Designing a nanobody against an HPr family phosphocarrier protein

The target is an HPr family phosphocarrier protein from Caproiciproducens, or possibly one domain of it: MVQVRVMDRNGLHARPASRIAGIALAHPGAVYLEKDGVRCNAKKVMEIMGFNFIYGDLVSVIAPGRSGDQVEKSIGSVIMSSEDH

The starting nanobody, numbered sequentially along its chain, is: QVQLQESGGGLVQAGGSLRLSCAASGIDFSSYNAAWYRQTPGKQRERIAIILIDGSTFYVDSVKGRFTISRDDAKNTMYLQMNSLIPEDTAVYYCNLWNWRDGRRSQFWGRGTQVTVSS

Modelled complex:
Amino acid sequence: MVQVRVMDRNGLHARPASRIAGIALAHPGAVYLEKDGVRCNAKKVMEIMGFNFIYGDLVSVIAPGRSGDQVEKSIGSVIMSSEDH
Amino acid sequence: QVQLQESGGGLVQAGGSLRLSCAASGIDFSSYNAAWYRQTPGKQRERIAIILIDGSTFYVDSVKGRFTISRDDAKNTMYLQMNSLIPEDTAVYYCNLWNWRDGRRSQFWGRGTQVTVSS
């Protein structure tokens, strides 16, 4: 797993949530985002947005199984990104 | 004016059950994700159960299997069924609504209801 902080001041709103789901959907195995011991399915934009991930939150990206570490790193990079100029 | 009012709290013996309600006014409840939080004195507020607009539910491990969150959008009301209560469940319980609109978060809190579980 990879643990990162949300660096977008608007949190994981529609655009980063869609990017995360796109990466997760390309992976054949399960992909989760976890905050405070509760995980959501990272393949579902509505779950990512509904979990209310905000700026500064510590989030775990969890993709068990083969090639999971690459998807974890890719999603972690999106979570740490800011869309502000 | 938006108001969230929790009810159904009180004193209960360990092993007992309570049902909390959160009635919303001044908003369309069906447009919001909802959650129950709880807080003990001196600690941060903890989110324990979530119900999304699509009805999906999520729980922290400490309440999973014992608590059930539900919503009745027609009544603008969310519920928390609490079974097999233990003294560690003693807290003030708050309801919380939120959604994302135009890249901004809209969020509301209730005033809280006390739950006390005696051993």

Every structure and outcome here is a computed prediction, and none comes from an experiment.

Trial 1. W98→T, in the nanobody's CDR3, is expected to leave binding about the same. The tryptophan lies against target G50 and N52 and hydrogen-bonds to the G50 backbone, whereas threonine only grazes N52. Those contacts appear dispensable in this variant, but nothing is gained, and the starting design remains the parent sequence.

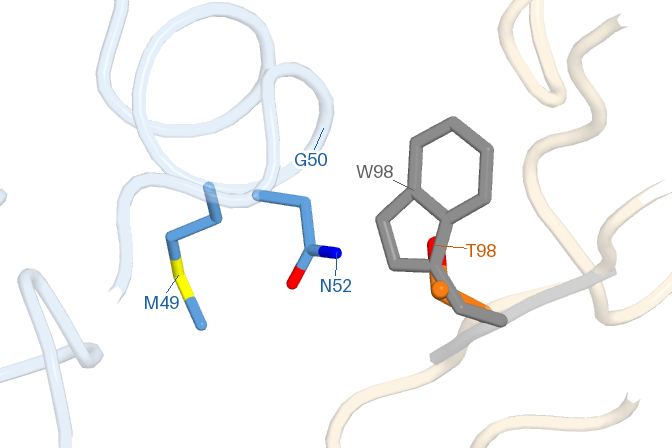
W98→T near target M49, G50 and N52, with the old side chain gray, the new one orange and target residues blue. Only one of the repeated predictions is pictured each time, with dashes for its possible hydrogen bonds; the text counts only contacts that most of the models share.

Trial 2. With N33→S in CDR1, the nanobody is expected to be a weaker binder. The asparagine only brushes target G50, yet the serine variant has no reliably modelled binding position. So faint a contact does not explain the loss. N33 stays.

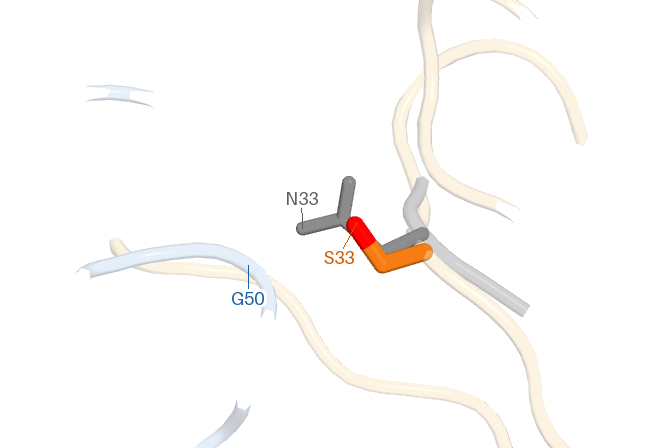
N33→S beside target G50.

Trial 3. W100→N/R105→W, both in CDR3, gives what is expected to be a much weaker binder. In the parent sequence, W100 rests against target N10, H13 and M49, and R105 hydrogen-bonds to target N52. The variant's placement is uncertain. Losing either the broad ring or the polar contact could be responsible, and neither change is kept.

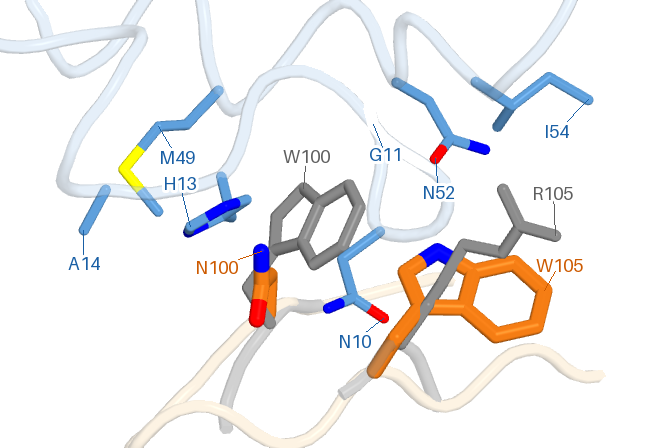
W100→N/R105→W overlaid on the parent sequence's pose, near target N10, H13, M49 and N52.

Trial 4. The CDR2 pair L52→F/F58→E is expected to make a far weaker binder and is dropped. L52 covers target E47 and G50, while F58 covers target E47 and F51. No dependable complex emerges for the variant. Glutamate could repel target E47, and phenylalanine could crowd the leucine's site, but the effects cannot be separated.

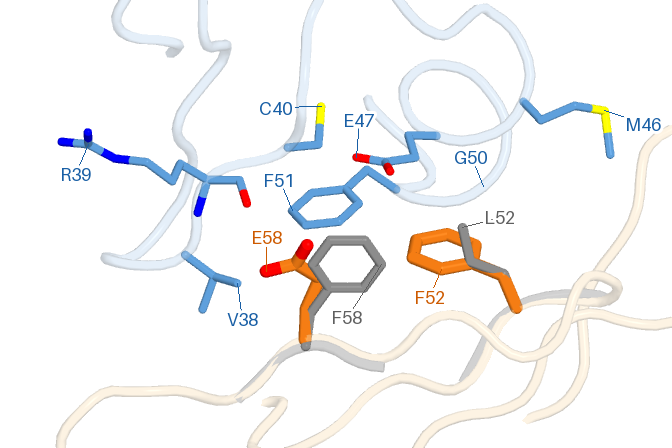
L52→F/F58→E overlaid on the parent sequence's pose, near target V38, E47, G50 and F51.

Trial 5. R104→Y in CDR3 is expected to yield a stronger binder. Neither side chain touches the target consistently at this stage, so direct contacts do not explain the gain. An effect on the loop's shape or charge is possible. This variant becomes the parent sequence.

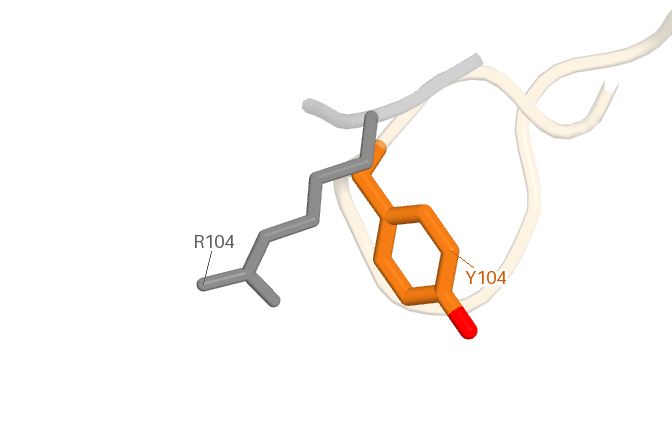
R104→Y, with no target residue close enough to be drawn.

Trial 6. After F58→I in CDR2, a much weaker binder is expected. The phenylalanine's contacts with target E47 and F51 give way to an uncertain pose. Isoleucine is also hydrophobic, which suggests that the ring's flat shape and reach matter here. F58 is retained.

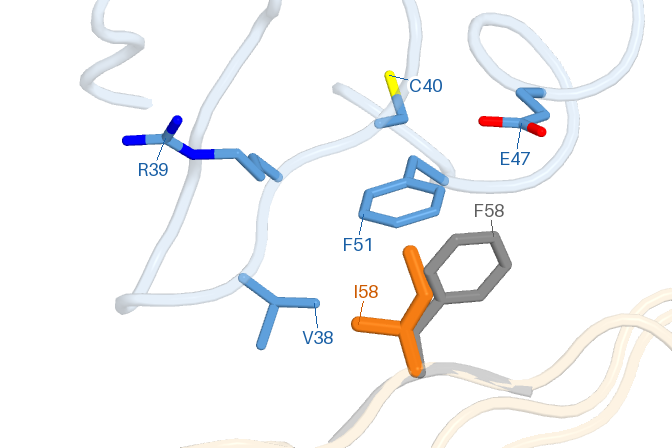
F58→I overlaid on the parent sequence's pose, near target V38, E47 and F51.

Trial 7. Y59→W/W100→Y, spanning CDR2 and CDR3, is expected to be a far weaker binder. Beforehand, Y59 skims target V38 and W100 lies on target H13 and M49; afterward, the nanobody cannot be placed with confidence. One ring grows as the other shrinks, and this trial cannot assign blame. Both changes are discarded.

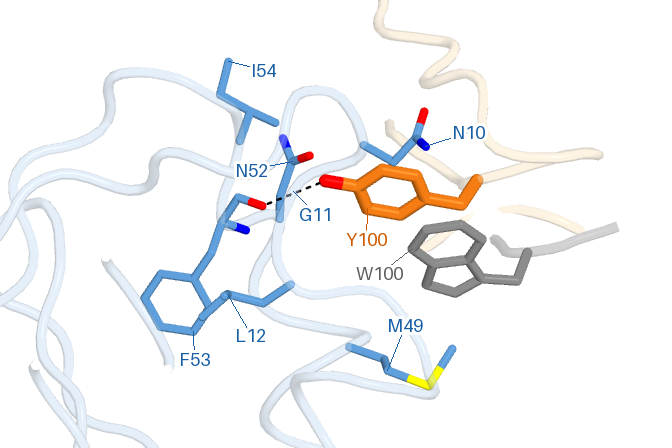
The W100→Y change near target N10, G11, L12 and M49.

Trial 8. W98→N in CDR3 is expected to produce a weaker binder, so W98 stays. Asparagine still meets target N52 but loses the tryptophan's packing against target G50 and F51 and its hydrogen bond to the G50 backbone. Threonine gave up similar contacts without penalty in trial 1, so contacts alone are an incomplete explanation. Asparagine's greater polarity or the altered parent sequence may matter.

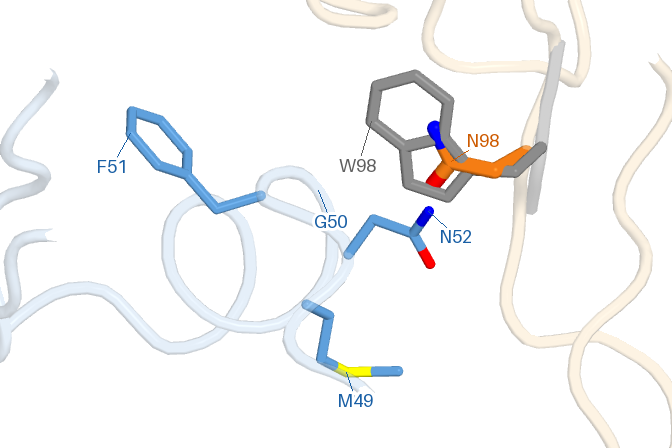
W98→N near target M49, G50, F51 and N52.

Trial 9. The CDR2 changes I50→F/Y59→F are together expected to make a stronger binder. Nanobody I50 touches only target F51, whereas F50 also reaches target V38. Position 59 skims V38 with either ring. Elsewhere, nanobody V60 loses contact with V38, and nanobody Q107 loses a hydrogen bond to target N52. Fuller hydrophobic packing is a plausible reason for the gain, although neither change is tested alone. Both enter the parent sequence.

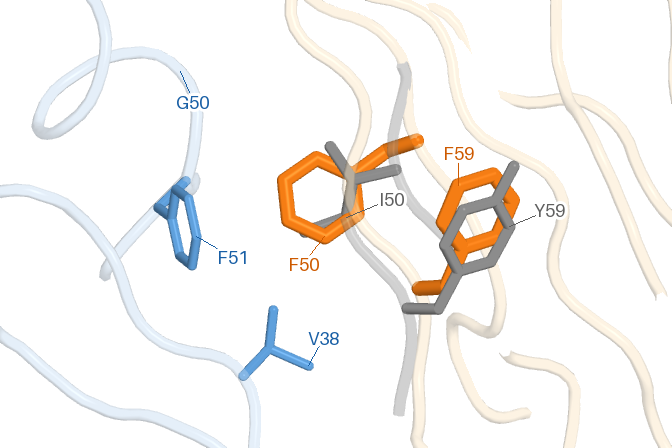
I50→F/Y59→F near target V38, G50 and F51.

Trial 10. With W100→F/G103→Y in CDR3, the design is expected to be a much weaker binder. F100 keeps the tryptophan's packing on target H13 and M49 but loses contact with target N10 and a hydrogen bond to the M49 backbone. G103 had grazed N10, while Y103 leans on H13, and nanobody R105 no longer rests on target I54. The missing hydrogen-bond donor or a rearranged loop could be at fault. The pair is set aside.

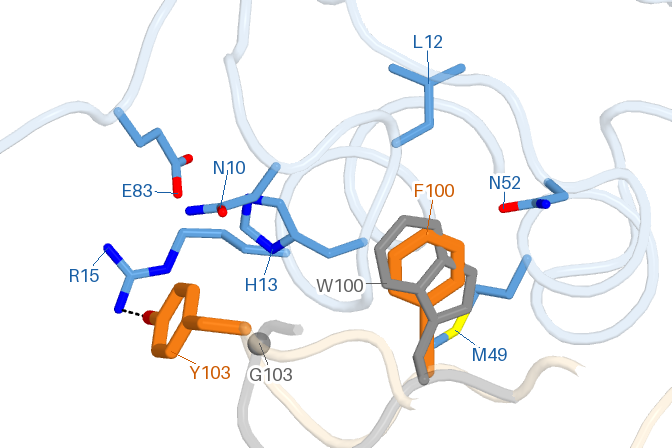
W100→F/G103→Y near target N10, H13, M49 and N52.

Trial 11. F58→K in CDR2 is expected to give a far weaker binder. The ring now spans target V38, E47 and F51, and the lysine variant has no convincing pose. Lysine could in principle pair with E47, but this site appears to need an aromatic surface more than an opposite charge. The parent sequence is unchanged.

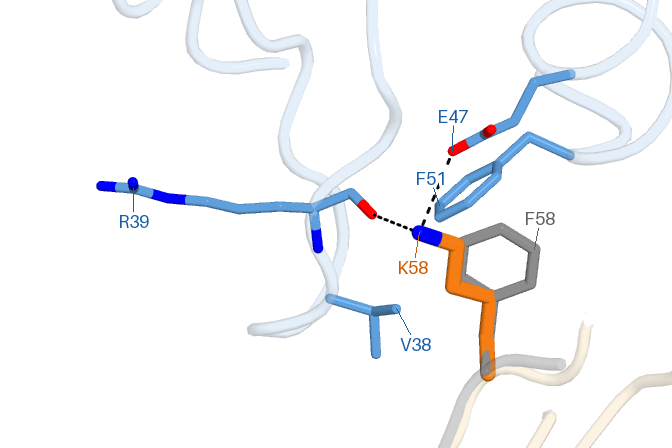
F58→K near target V38, R39, E47 and F51.

Trial 12. N33→S in CDR1, now made on the current parent sequence, is expected to result in a much weaker binder. Both residues just brush target G50, so the contacts again offer no explanation. Asparagine may help support the neighboring binding loops, and it is kept.

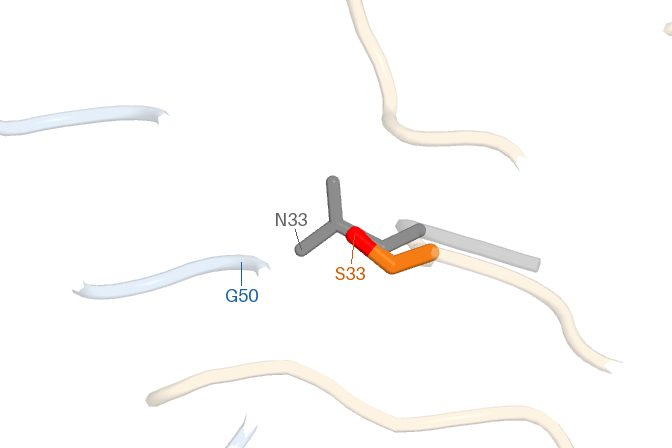
N33→S next to target G50.

Trial 13. From L52→M in CDR2, a far weaker binder is expected. Methionine preserves the leucine's contacts with target E47 and G50 and even adds target F51. Touching more residues need not mean fitting better: compact, branched leucine may suit this helical surface better than a flexible chain. L52 remains.

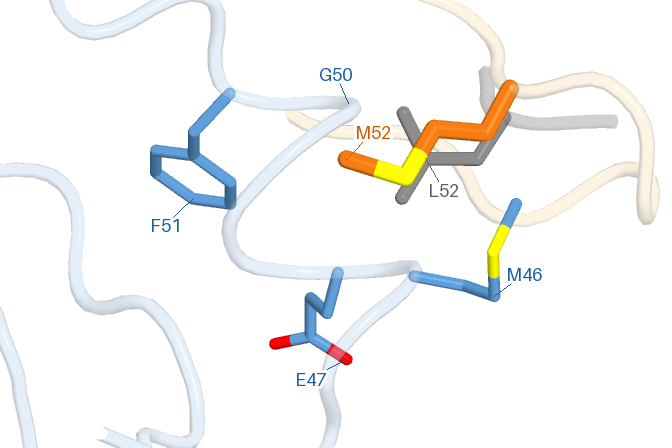
L52→M near target M46, E47, G50 and F51.

Trial 14. The F50→H variant, altered in CDR2, is expected to be a much weaker binder and is not kept. Phenylalanine sits against target V38 and F51, while histidine leaves the complex poorly defined. Since isoleucine also supported a pose, the need here is probably for a nonpolar side chain, which histidine's polar ring does not supply.

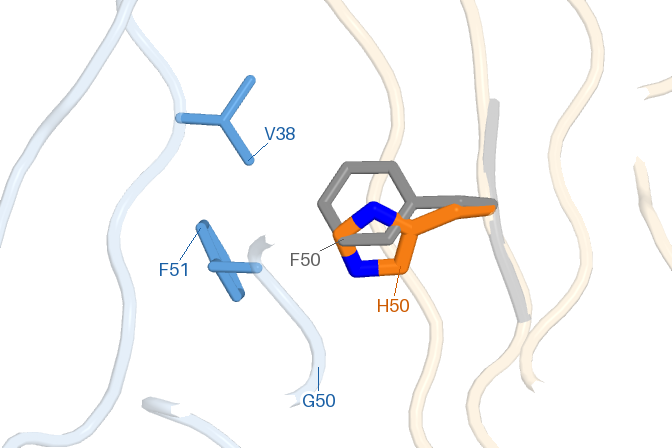
F50→H overlaid on the parent sequence's pose, near target V38, G50 and F51.

Trial 15. G103→S/R105→Y in CDR3 is expected to make a far weaker binder. The parent sequence has G103 lightly touching target N10 and R105 lying along target I54, but the variant has no reliable placement. The loop may need glycine's backbone freedom, arginine's long side chain, or both. Neither change carries forward.

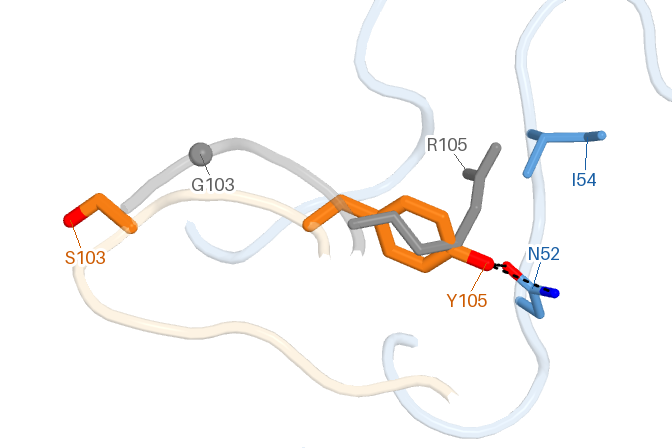
G103→S/R105→Y near target N52 and I54.

Trial 16. Combining L52→R in CDR2 with R105→S in CDR3 is expected to give a much weaker binder. L52 had covered target E47 and G50, and R105 target I54; the variant's pose is unresolved. Arginine may fit the leucine's site poorly despite the nearby acid, and serine may be too short to reach I54. The causes remain entangled, and the pair is dropped.

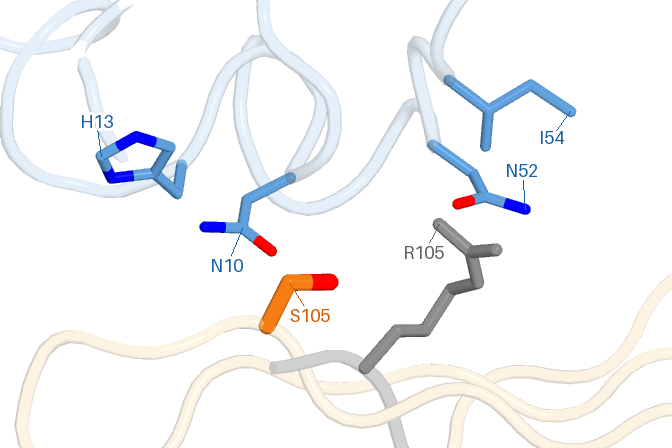
The R105→S change near target N10, H13, N52 and I54.

Trial 17. W100→Y alone, in CDR3, is expected to be a stronger binder and becomes the parent sequence. Tyrosine keeps the packing on target H13 and M49. It trades the tryptophan's packing on target N10 and hydrogen bond to the M49 backbone for a hydrogen bond to the N10 backbone. A ring with a well-placed donor seems to suit this site. The loss in trial 7 may therefore reflect Y59→W or the different parent sequence.

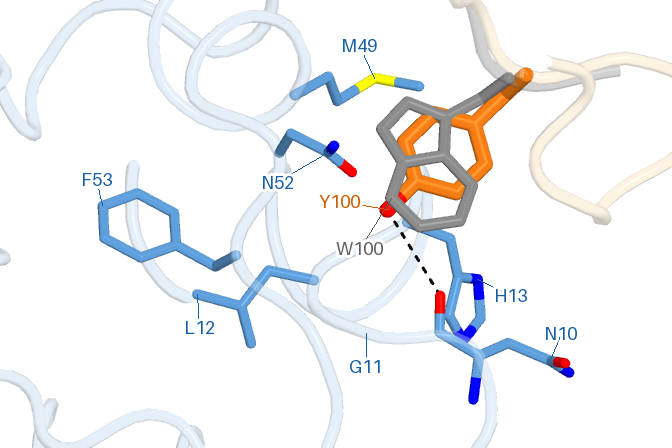
W100→Y near target N10, H13 and M49.

Trial 18. With F59→V in CDR2, the nanobody is expected to be a far weaker binder. F59 only skims target V38, which hardly explains why the valine variant lacks a dependable pose. A ring of about this size may help hold CDR2 in shape. F59 stays.

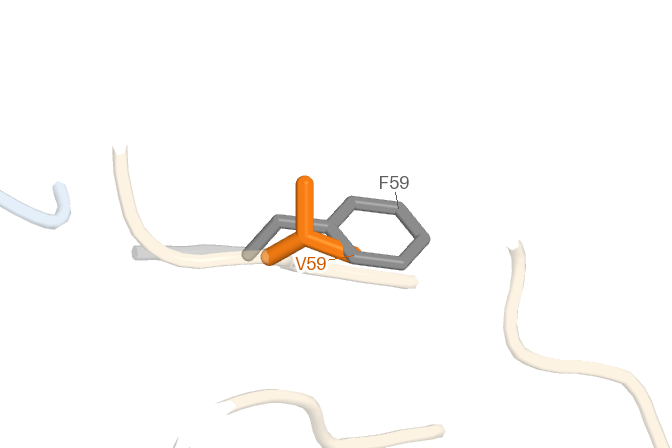
F59→V overlaid on the parent sequence's pose, with no target residue close enough to be drawn.

The best design comes from trial 17 and carries I50→F/Y59→F/W100→Y/R104→Y. It is expected to be a much stronger binder than the start, and its interface is modelled with confidence. Its sequence is: QVQLQESGGGLVQAGGSLRLSCAASGIDFSSYNAAWYRQTPGKQRERIAFILIDGSTFFVDSVKGRFTISRDDAKNTMYLQMNSLIPEDTAVYYCNLWNYRDGYRSQFWGRGTQVTVSS

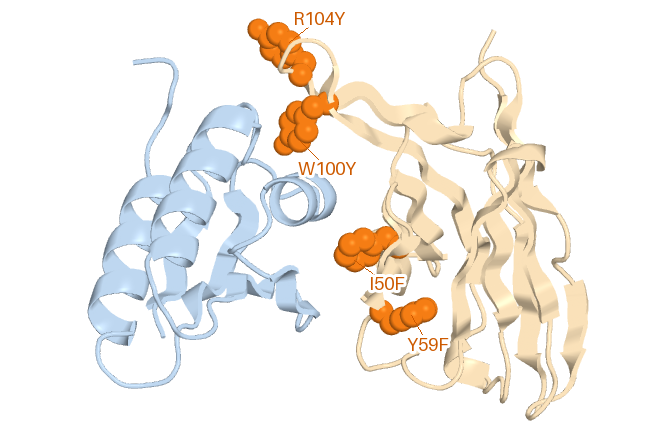
The final complex, with the target pale blue, the nanobody pale orange and the side chains that differ from the start as orange spheres.

The predictions favor a binder that covers two neighboring areas of this target. Over target V38, E47, G50 and F51, they favor a hydrophobic CDR2 face: phenylalanine at 50, leucine at 52 and phenylalanine at 58. Framework R47 also hydrogen-bonds to the target's F51 backbone, although it sits near the like charge of target K35 and is never varied.

Over the second area, they favor an aromatic CDR3. Y100 packs on target H13 and M49 and hydrogen-bonds to the target's N10 backbone. Y104 meets N10 in the final model, and R105 rests on target I54. W98 covers target M49, G50 and N52, though threonine is tolerated there in the starting design.

The predictions argue against histidine at nanobody position 50, methionine at 52, isoleucine or lysine at 58 and asparagine at 98. Charges placed near target E47 bring no expected benefit. G103 and R105 are best left alone, with the caveat that they change only in pairs. Finally, the predictions favor keeping N33 and a phenylalanine-sized ring at 59, even though both scarcely meet the target.